A methionine on one helix of the target, a carrier domain-containing protein from Streptomyces, lay at the centre of the binding site. Around it were leucine, proline and phenylalanine side chains, bordered by acidic residues. The binder was a 70-residue minibinder with three helices. All structures and outcomes here came from structure prediction rather than measurement, so real binding may differ.

Target sequence: MEAQEEIERWVLSVCEKIGLRAADVNADFFEAGGNSLAAMKIISQAEETFGEDALPPDDLFSRSTVREIAACILANSGRAPVTSES

Starting binder: QEAFFFSADDRSLRFLIRFAERLAEEFPEEFREKFRRAIEEARERGMTAKEFWRAIKEIFRAYDEEQERQ

This is the structural model for those sequences.
């Protein structure tokens, strides 16, 4: 089971809901149209879904592709994967 | 002497302040004032990056709750 791939799909769905043009996991959050409010929205949703500090803002601004965002969430939310890592 | 350890925390705090400044402009007056207050406190009293970020998250959460109330 690929927790990374599940989180990548989640990130893409949030991007779509926010109105960004993120076509796949190589899309960059800010090149797709993300701004500070969009960043706060995805950070907040990440915390609601995966736990506190799942997506710190400096990490988002430094590593901002969908793949990188998902990797950050996976790494920071240690307890989020419920299917294969517990 | 401060040059020895202008640390990852200080760099993170400066980033978060800049982020909060940009973020605040997207919000109504009431919430902009809350962001400004938090930024002033961080600059004047020396918050950690964690403390400041927590304050920013609480302001956003209050905004989000108000939007759901509508």
């Amino acid at each position: 089971m690929e927790a990374q791939e599940e989180i990548e799909r989640w990130v893409l769905s949030v991007c779509e809901k926010i109105g960004l043009r993120a076509a796949d996991v190589n899309a960059d959050f800010f090149e797709a149209g993300g701004n500070s409010l969009a960043a706060m929205k995805i950070i907040s949703q990440a915390e609601e879904t995966f736990g506190e500090d799942a997506l710190p803002p400096d990490d988002l601004f430094s590593r901002s592709t969908v793949r990188e965002i998902a990797a950050c969430i996976l790494a920071n939310s240690g307890r989020a994967p419920v299917t294969s890592e517990s | 002497q401060e040059a020895f350890f202008f640390s990852a925390d200080d760099r993170s705090l400066r980033f978060l302040i800049r982020f909060a400044e940009r973020l605040a402009e997207e919000f109504p007056e009431e919430f902009r004032e809350k962001f400004r207050r938090a930024i002033e406190e961080a600059r004047e009293r020396g918050m950690t990056a964690k403390e400041f970020w927590r304050a920013i998250k609480e302001i956003f959460r209050a905004y989000d709750e108000e939007q759901e109330r509508q």

The binder's first helix lay across target residues S36, L37, A39, M40, P57, D58 and F61, while its third approached M40 from the side nearer K41, I43 and E47. Each design was compared with the parent sequence, meaning the best one found up to that point.

## Design 1: F15Y/R22N/L23Y

Three mutations were made in the first helix. F15 had rested on target P57, D58 and F61, L23 had covered S36, L37 and M40, and R22 had grazed S36 and F61. Computed binding went down sharply, and the binder could not be placed reliably. Tyrosine may have been too large or polar for either nonpolar patch, but the mutations could not be judged separately.

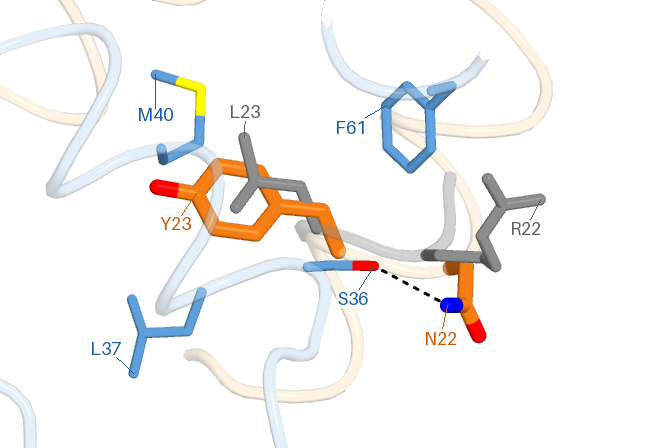
Binder mutations L23Y and R22N beside target S36, L37, M40 and F61, with old side chains in gray, new ones in orange and target residues in blue. Dashes in these pictures mark polar contacts in a single prediction; some don't hold up in repeat predictions, and the text doesn't count them.

## Design 2: D64E

D64, in the binder's third helix, had no lasting contact with the target. With glutamate there, computed binding went up, and this design became the parent sequence. The extra methylene kept the charge and just reached target S44. So faint a contact explained little, although glutamate's greater preference for helices may have helped.

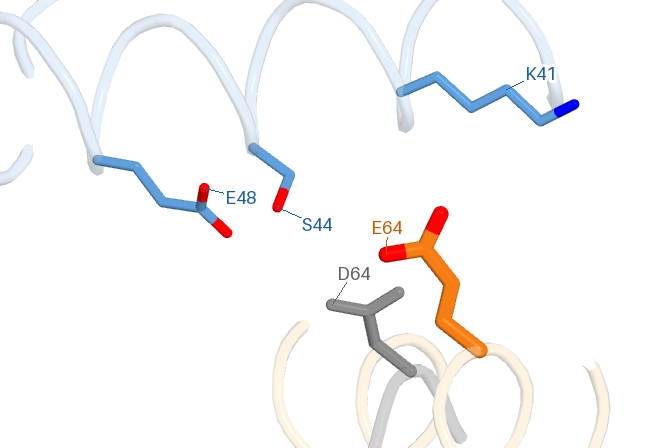
The binder's D64E mutation near target K41, S44 and E48.

## Design 3: L16M/F19I/R54I

In the first helix, L16 had touched target P57 and F19 had spanned S36, A39, M40 and F61; R54, in the third, had no regular partner. A large drop in computed binding followed. M16 still met P57, but I19 retained only F61, and neighbouring binder residues lost contacts with L37 and P57 despite gains at N35 and M40. The shorter, branched isoleucine probably could not fill the ring's space, though it was not tested alone.

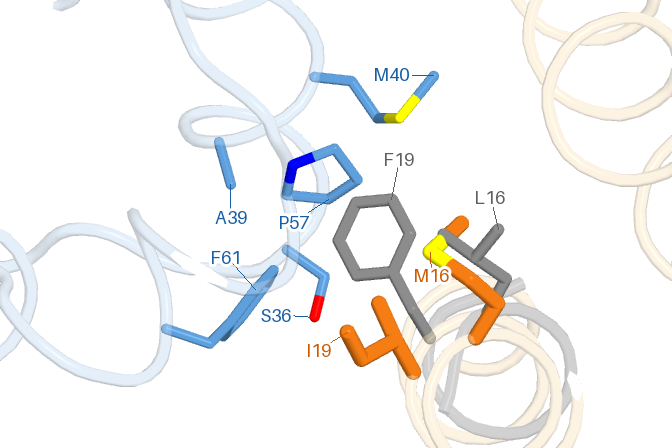
Binder mutations F19I and L16M against target S36, A39, M40, P57 and F61.

## Design 4: W53L

W53 extended from the binder's third helix onto target M40, I43 and P57. Replacing it with leucine sent computed binding far down. L53 reached only P57, which suggested that the broad indole ring was needed to bridge these three nonpolar side chains.

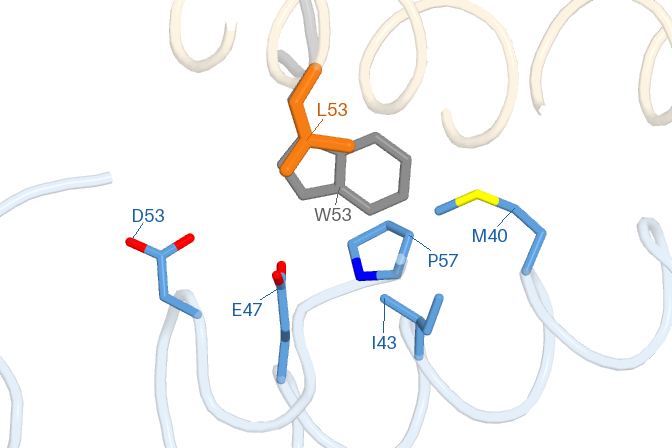
W53L on the binder, shown with target M40, I43, E47, D53 and P57.

## Design 5: K57F/F60W/E64G

This design altered the third helix, where K57 lay along target M40 and formed a salt bridge with E47, F60 contacted M40, K41 and S44, and E64 brushed S44. Computed binding fell steeply. F57 met M40 and S44, W60 met L37, M40 and K41, and G64 had no steady contact. The added rings and a new hydrogen bond from binder S12 to target D58 apparently did not offset the lost salt bridge, and glycine may also have weakened the helix.

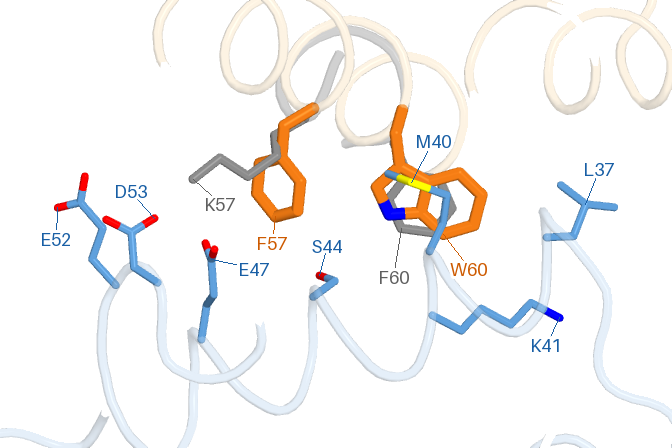
Binder mutations F60W and K57F facing target L37, M40, K41, S44 and E47.

## Design 6: F19I/K57M

The binder's F19, which had covered target S36, A39, M40 and F61, was exchanged together with K57, the partner of M40 and E47. The pair lowered computed binding greatly. I19 again held only F61, while M57 lay against M40 and S44 but had no charge to offer E47. The S12 hydrogen bond reappeared, and contacts with P57 and L37 were lost elsewhere. Either mutation could have been responsible.

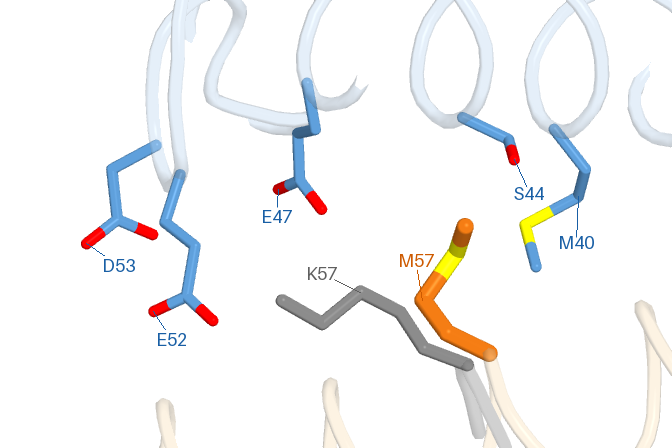
The binder's K57M mutation alongside target M40, S44, E47, E52 and D53.

## Design 7: K50L/I56N

Both positions lay in the third helix, K50 without a consistent contact and I56 at the fringe of target M40. Computed binding went down by a wide margin, and no dependable arrangement of the complex emerged. The original contacts did not account for this. Asparagine may have disturbed the binder's own packing, or a positive charge near the target's acidic loop may have been missed.

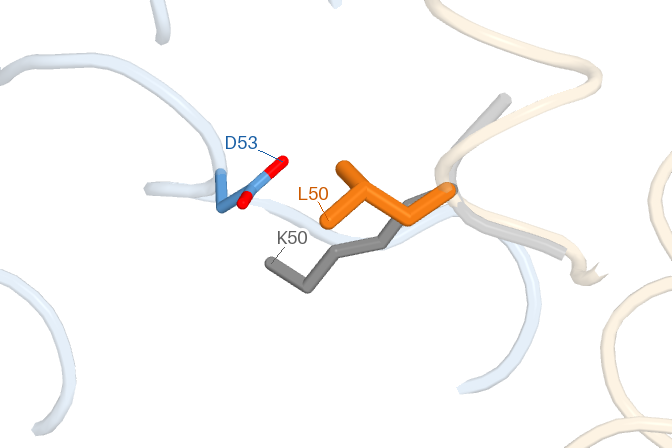
Binder mutation K50L near target D53, with the variant laid onto the earlier design's pose.

## Design 8: S12R/K50R

S12, in the first helix, had only skimmed target D58, and K50 had no stable partner. Two arginines raised computed binding, and both passed into the parent sequence. R12 formed a salt bridge with D58, R50 made no steady contact, and binder K57 now also pressed against target E47. The long, positive side chain reaching D58 offered the likeliest explanation, although neither mutation was isolated.

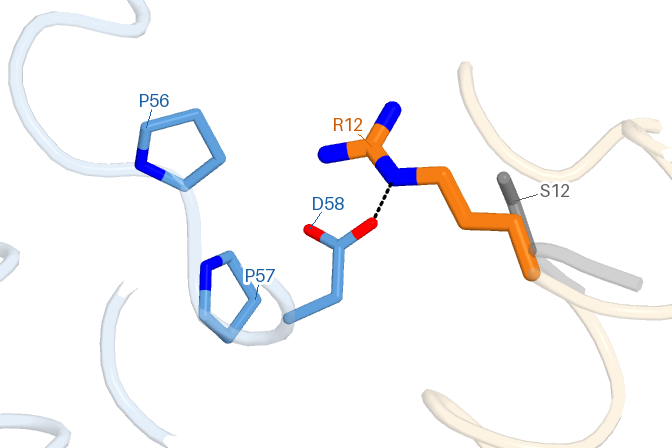
S12R on the binder next to target P56, P57 and D58.

## Design 9: E26L

At the end of the binder's first helix, E26 had leaned on target L37. Computed binding went down when it became leucine. L26 touched more of the target, covering N35, S36 and L37, but binder K57 no longer pressed against target E47. The wider local contact thus did not explain the result, and a small shift across the interface may have outweighed it.

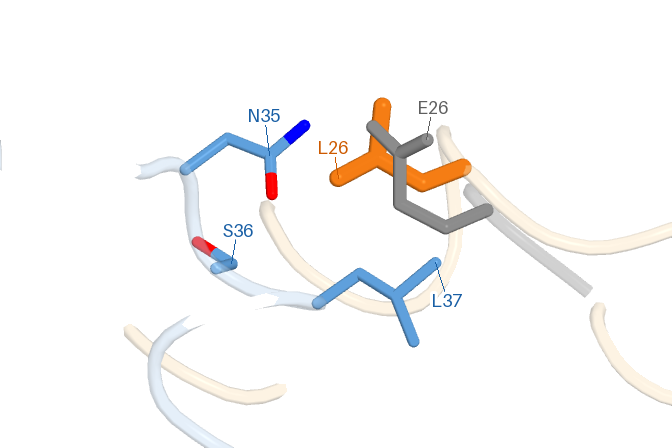
The binder's E26L mutation beside target N35, S36 and L37.

## Design 10: F19Q/R22A/E64I

Before mutation, binder F19 sat on target S36, A39, M40 and F61, R22 grazed S36, and E64 lay near the like-charged E48. The result was a severe fall in computed binding, with the binder's position left uncertain. A polar amide replacing the ring on a largely nonpolar surface was the most plausible cause, and any relief of repulsion at E48 did not compensate.

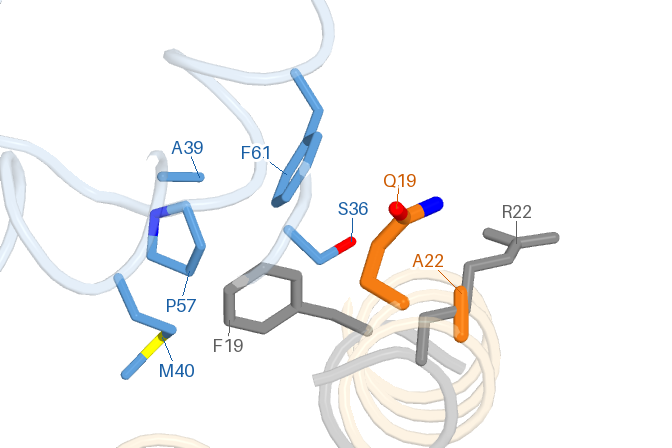
Binder mutations F19Q and R22A with target S36, A39, M40, P57 and F61.

## Design 11: L16Y/F19H/R22S

Along the first helix, L16 had contacted target P57, F19 the patch from S36 to F61, and R22 the edge of S36. Computed binding ended far below that of the parent sequence. Y16 met P57 and D58 and hydrogen-bonded to the D58 backbone, while S22 stayed marginal. H19, however, kept only F61, and binder E26 left L37. Histidine, though aromatic, was probably too small and polar to replace phenylalanine.

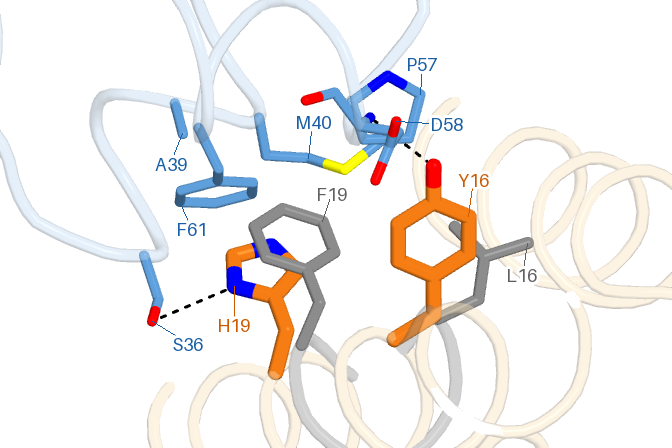
Binder mutations F19H and L16Y opposite target S36, A39, M40, P57, D58 and F61.

## Design 12: F19S

Serine alone replaced binder F19, the ring that lay on target S36, A39, M40 and F61. Computed binding dropped heavily, and the complex had no trustworthy structure. This single mutation showed the importance of the position and supported the inference that the isoleucine, glutamine and histidine designs had also suffered from losing the large nonpolar ring.

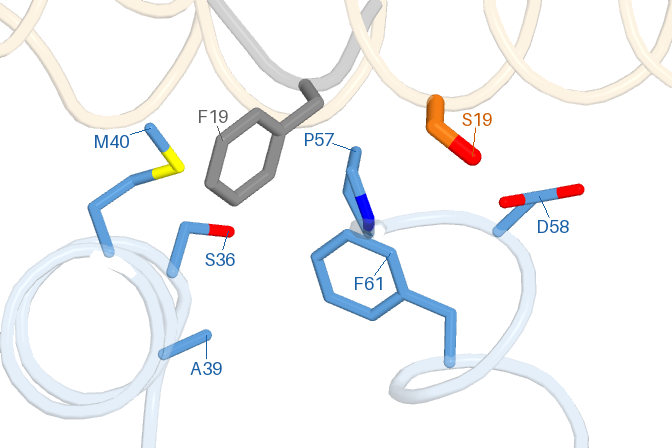
F19S on the binder, surrounded by target S36, A39, M40, P57, D58 and F61.

## Design 13: E26L/F27L/E68A

Binder E26 and the adjoining loop residue F27 had both rested on target L37, whereas E68 had no regular contact. Together the mutations brought computed binding up, and all three were carried forward. L26 covered N35, S36 and L37, L27 only brushed L37, A68 remained unengaged, and binder F19 gained target P57. Since E26L alone had lowered computed binding, the gain depended on at least one companion. The smaller residue at 27 may have let L26 settle, or removing E68 may have eased repulsion from the acidic target.

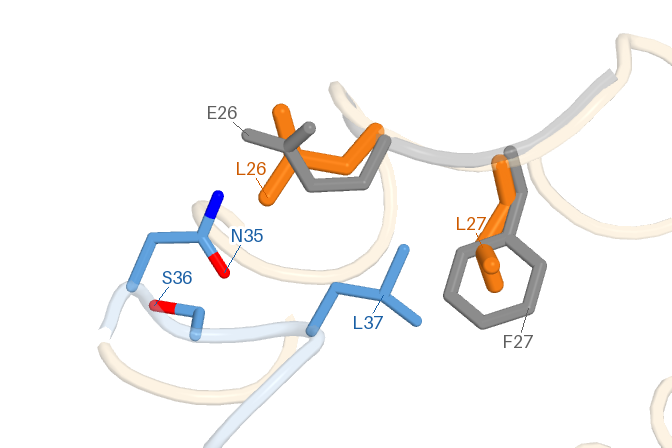
Binder mutations E26L and F27L around target N35, S36 and L37.

## Design 14: L23F/L27I/F60L

All three binder residues bordered target L37. L23 also touched S36 and M40, L27 made only light contact, and F60 extended over M40, K41 and S44. Computed binding declined drastically, and no convincing placement was found. Although every side chain remained hydrophobic, crowding at 23 or a gap at 60 may have spoiled the fit.

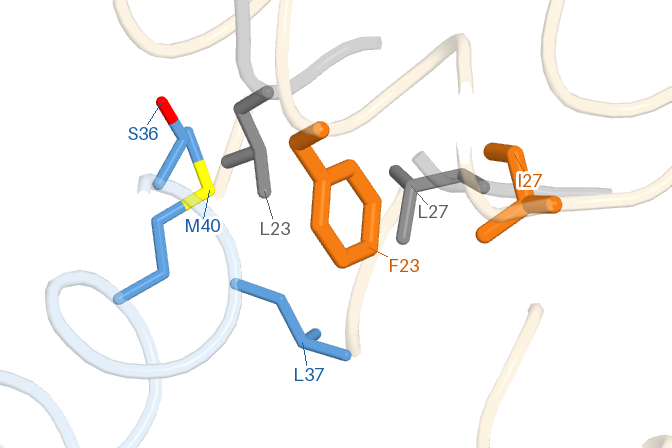
Binder mutations L23F and L27I near target S36, L37 and M40.

## Design 15: R22S

R22, in the first helix, had glancing contacts with target S36 and F61. Serine left computed binding about level, so the parent sequence was retained. S22 formed a hydrogen bond with S36, perhaps an even trade for the arginine's contacts. This tolerance suggested that R22S had not been the main problem in design 11.

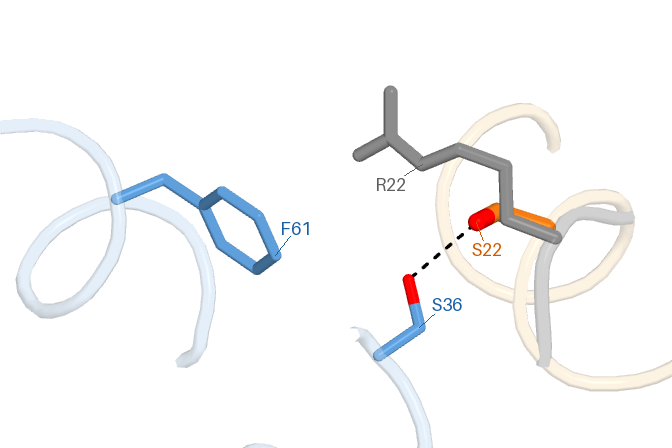
The binder's R22S mutation with target S36 and F61.

## Design 16: S7R/E33Q

Neither S7, in a binder loop, nor E33, in the second helix, engaged the target consistently. Computed binding hardly moved, and the mutations were not kept. The new residues also lacked contacts, suggesting that a more positive charge achieved little without a nearby partner.

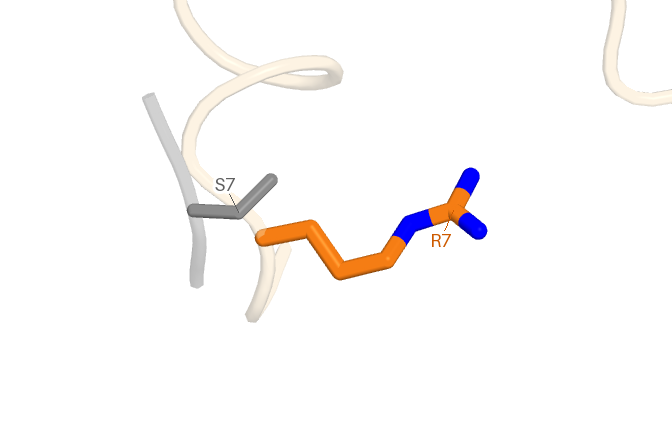
Binder mutation S7R, with no target residue close enough to be drawn.

## Design 17: M47E

The binder's M47 lay in a loop without any steady target contact. There was no appreciable change in computed binding with glutamate, and the parent sequence stood. The new side chain likewise found no partner, presumably because the position was too remote.

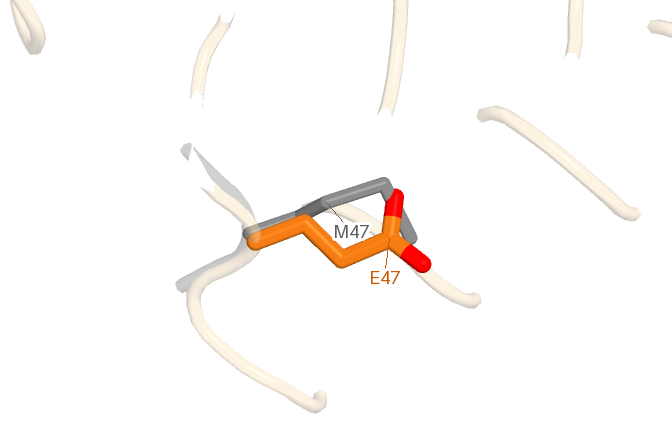
Binder mutation M47E, too far from the target for any of its residues to be drawn.

## Design 18: L16K

L16, in the first helix, had lain against target P57. Lysine took computed binding down. K16 still touched P57, and binder W53 gained a hydrogen bond to target E47, but the salt bridges from R12 to target D58 and from K57 to target E52 disappeared. A second positive charge one turn from R12 may have displaced the arginine.

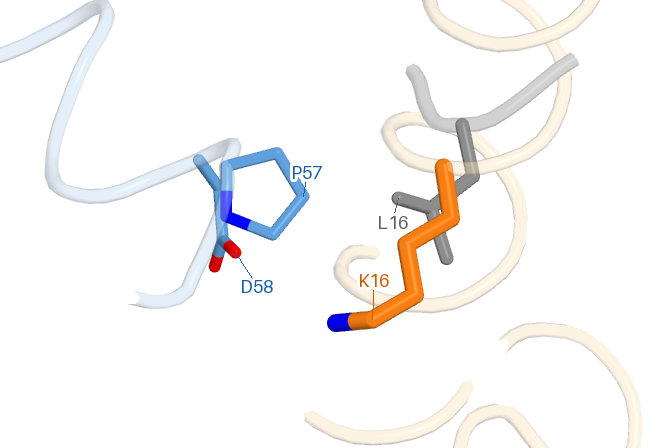
L16K on the binder beside target P57 and D58.

## The resulting binder and the target's preferences

Design 13 was the best overall, with a confidently modelled interface and computed binding far above that of the start. It carried S12R/E26L/F27L/K50R/D64E/E68A.

Final binder: QEAFFFSADDRRLRFLIRFAERLAELLPEEFREKFRRAIEEARERGMTAREFWRAIKEIFRAYEEEQARQ

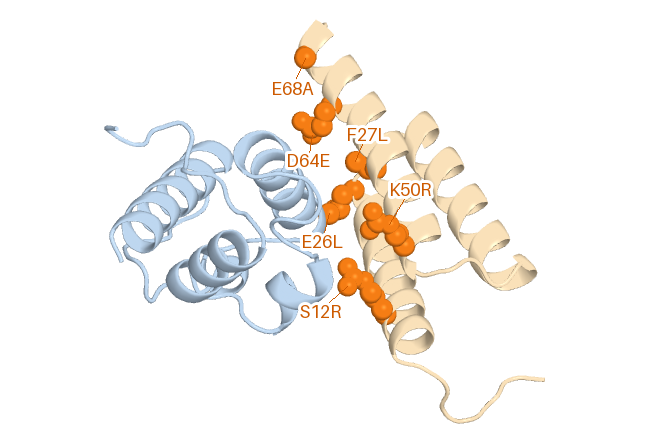
The whole final complex, with the target in pale blue, the binder in pale orange and side chains that differ from the start as orange spheres.

The predictions favored large nonpolar side chains around target M40. Single mutations gave the clearest support to binder F19, which covered S36, A39, M40, P57 and F61, and W53, which bridged M40, I43 and P57. Binder F15 and L16 completed the cover of P57, while L23 and F60 enclosed L37 and M40, although F15, L23 and F60 were changed only in combinations. Leucine at 26 was favored only in company with F27L/E68A.

At the rim, the predictions favored long, positive side chains within reach of acidic partners. In the final model, binder R12 paired with target D58, R50 with E52 and D53 (bridges not seen when it was introduced), and K57 with E47, E52 and D53. Glutamate was preferred to aspartate at binder position 64, while positions 7, 22, 33 and 47 tolerated the changes tried. The changes to avoid, on these predictions, were smaller or more polar residues at 19, a smaller one at 53, lysine at 16 and, less certainly, loss of the charge at 57 or resizing of the residues at 23 and 60.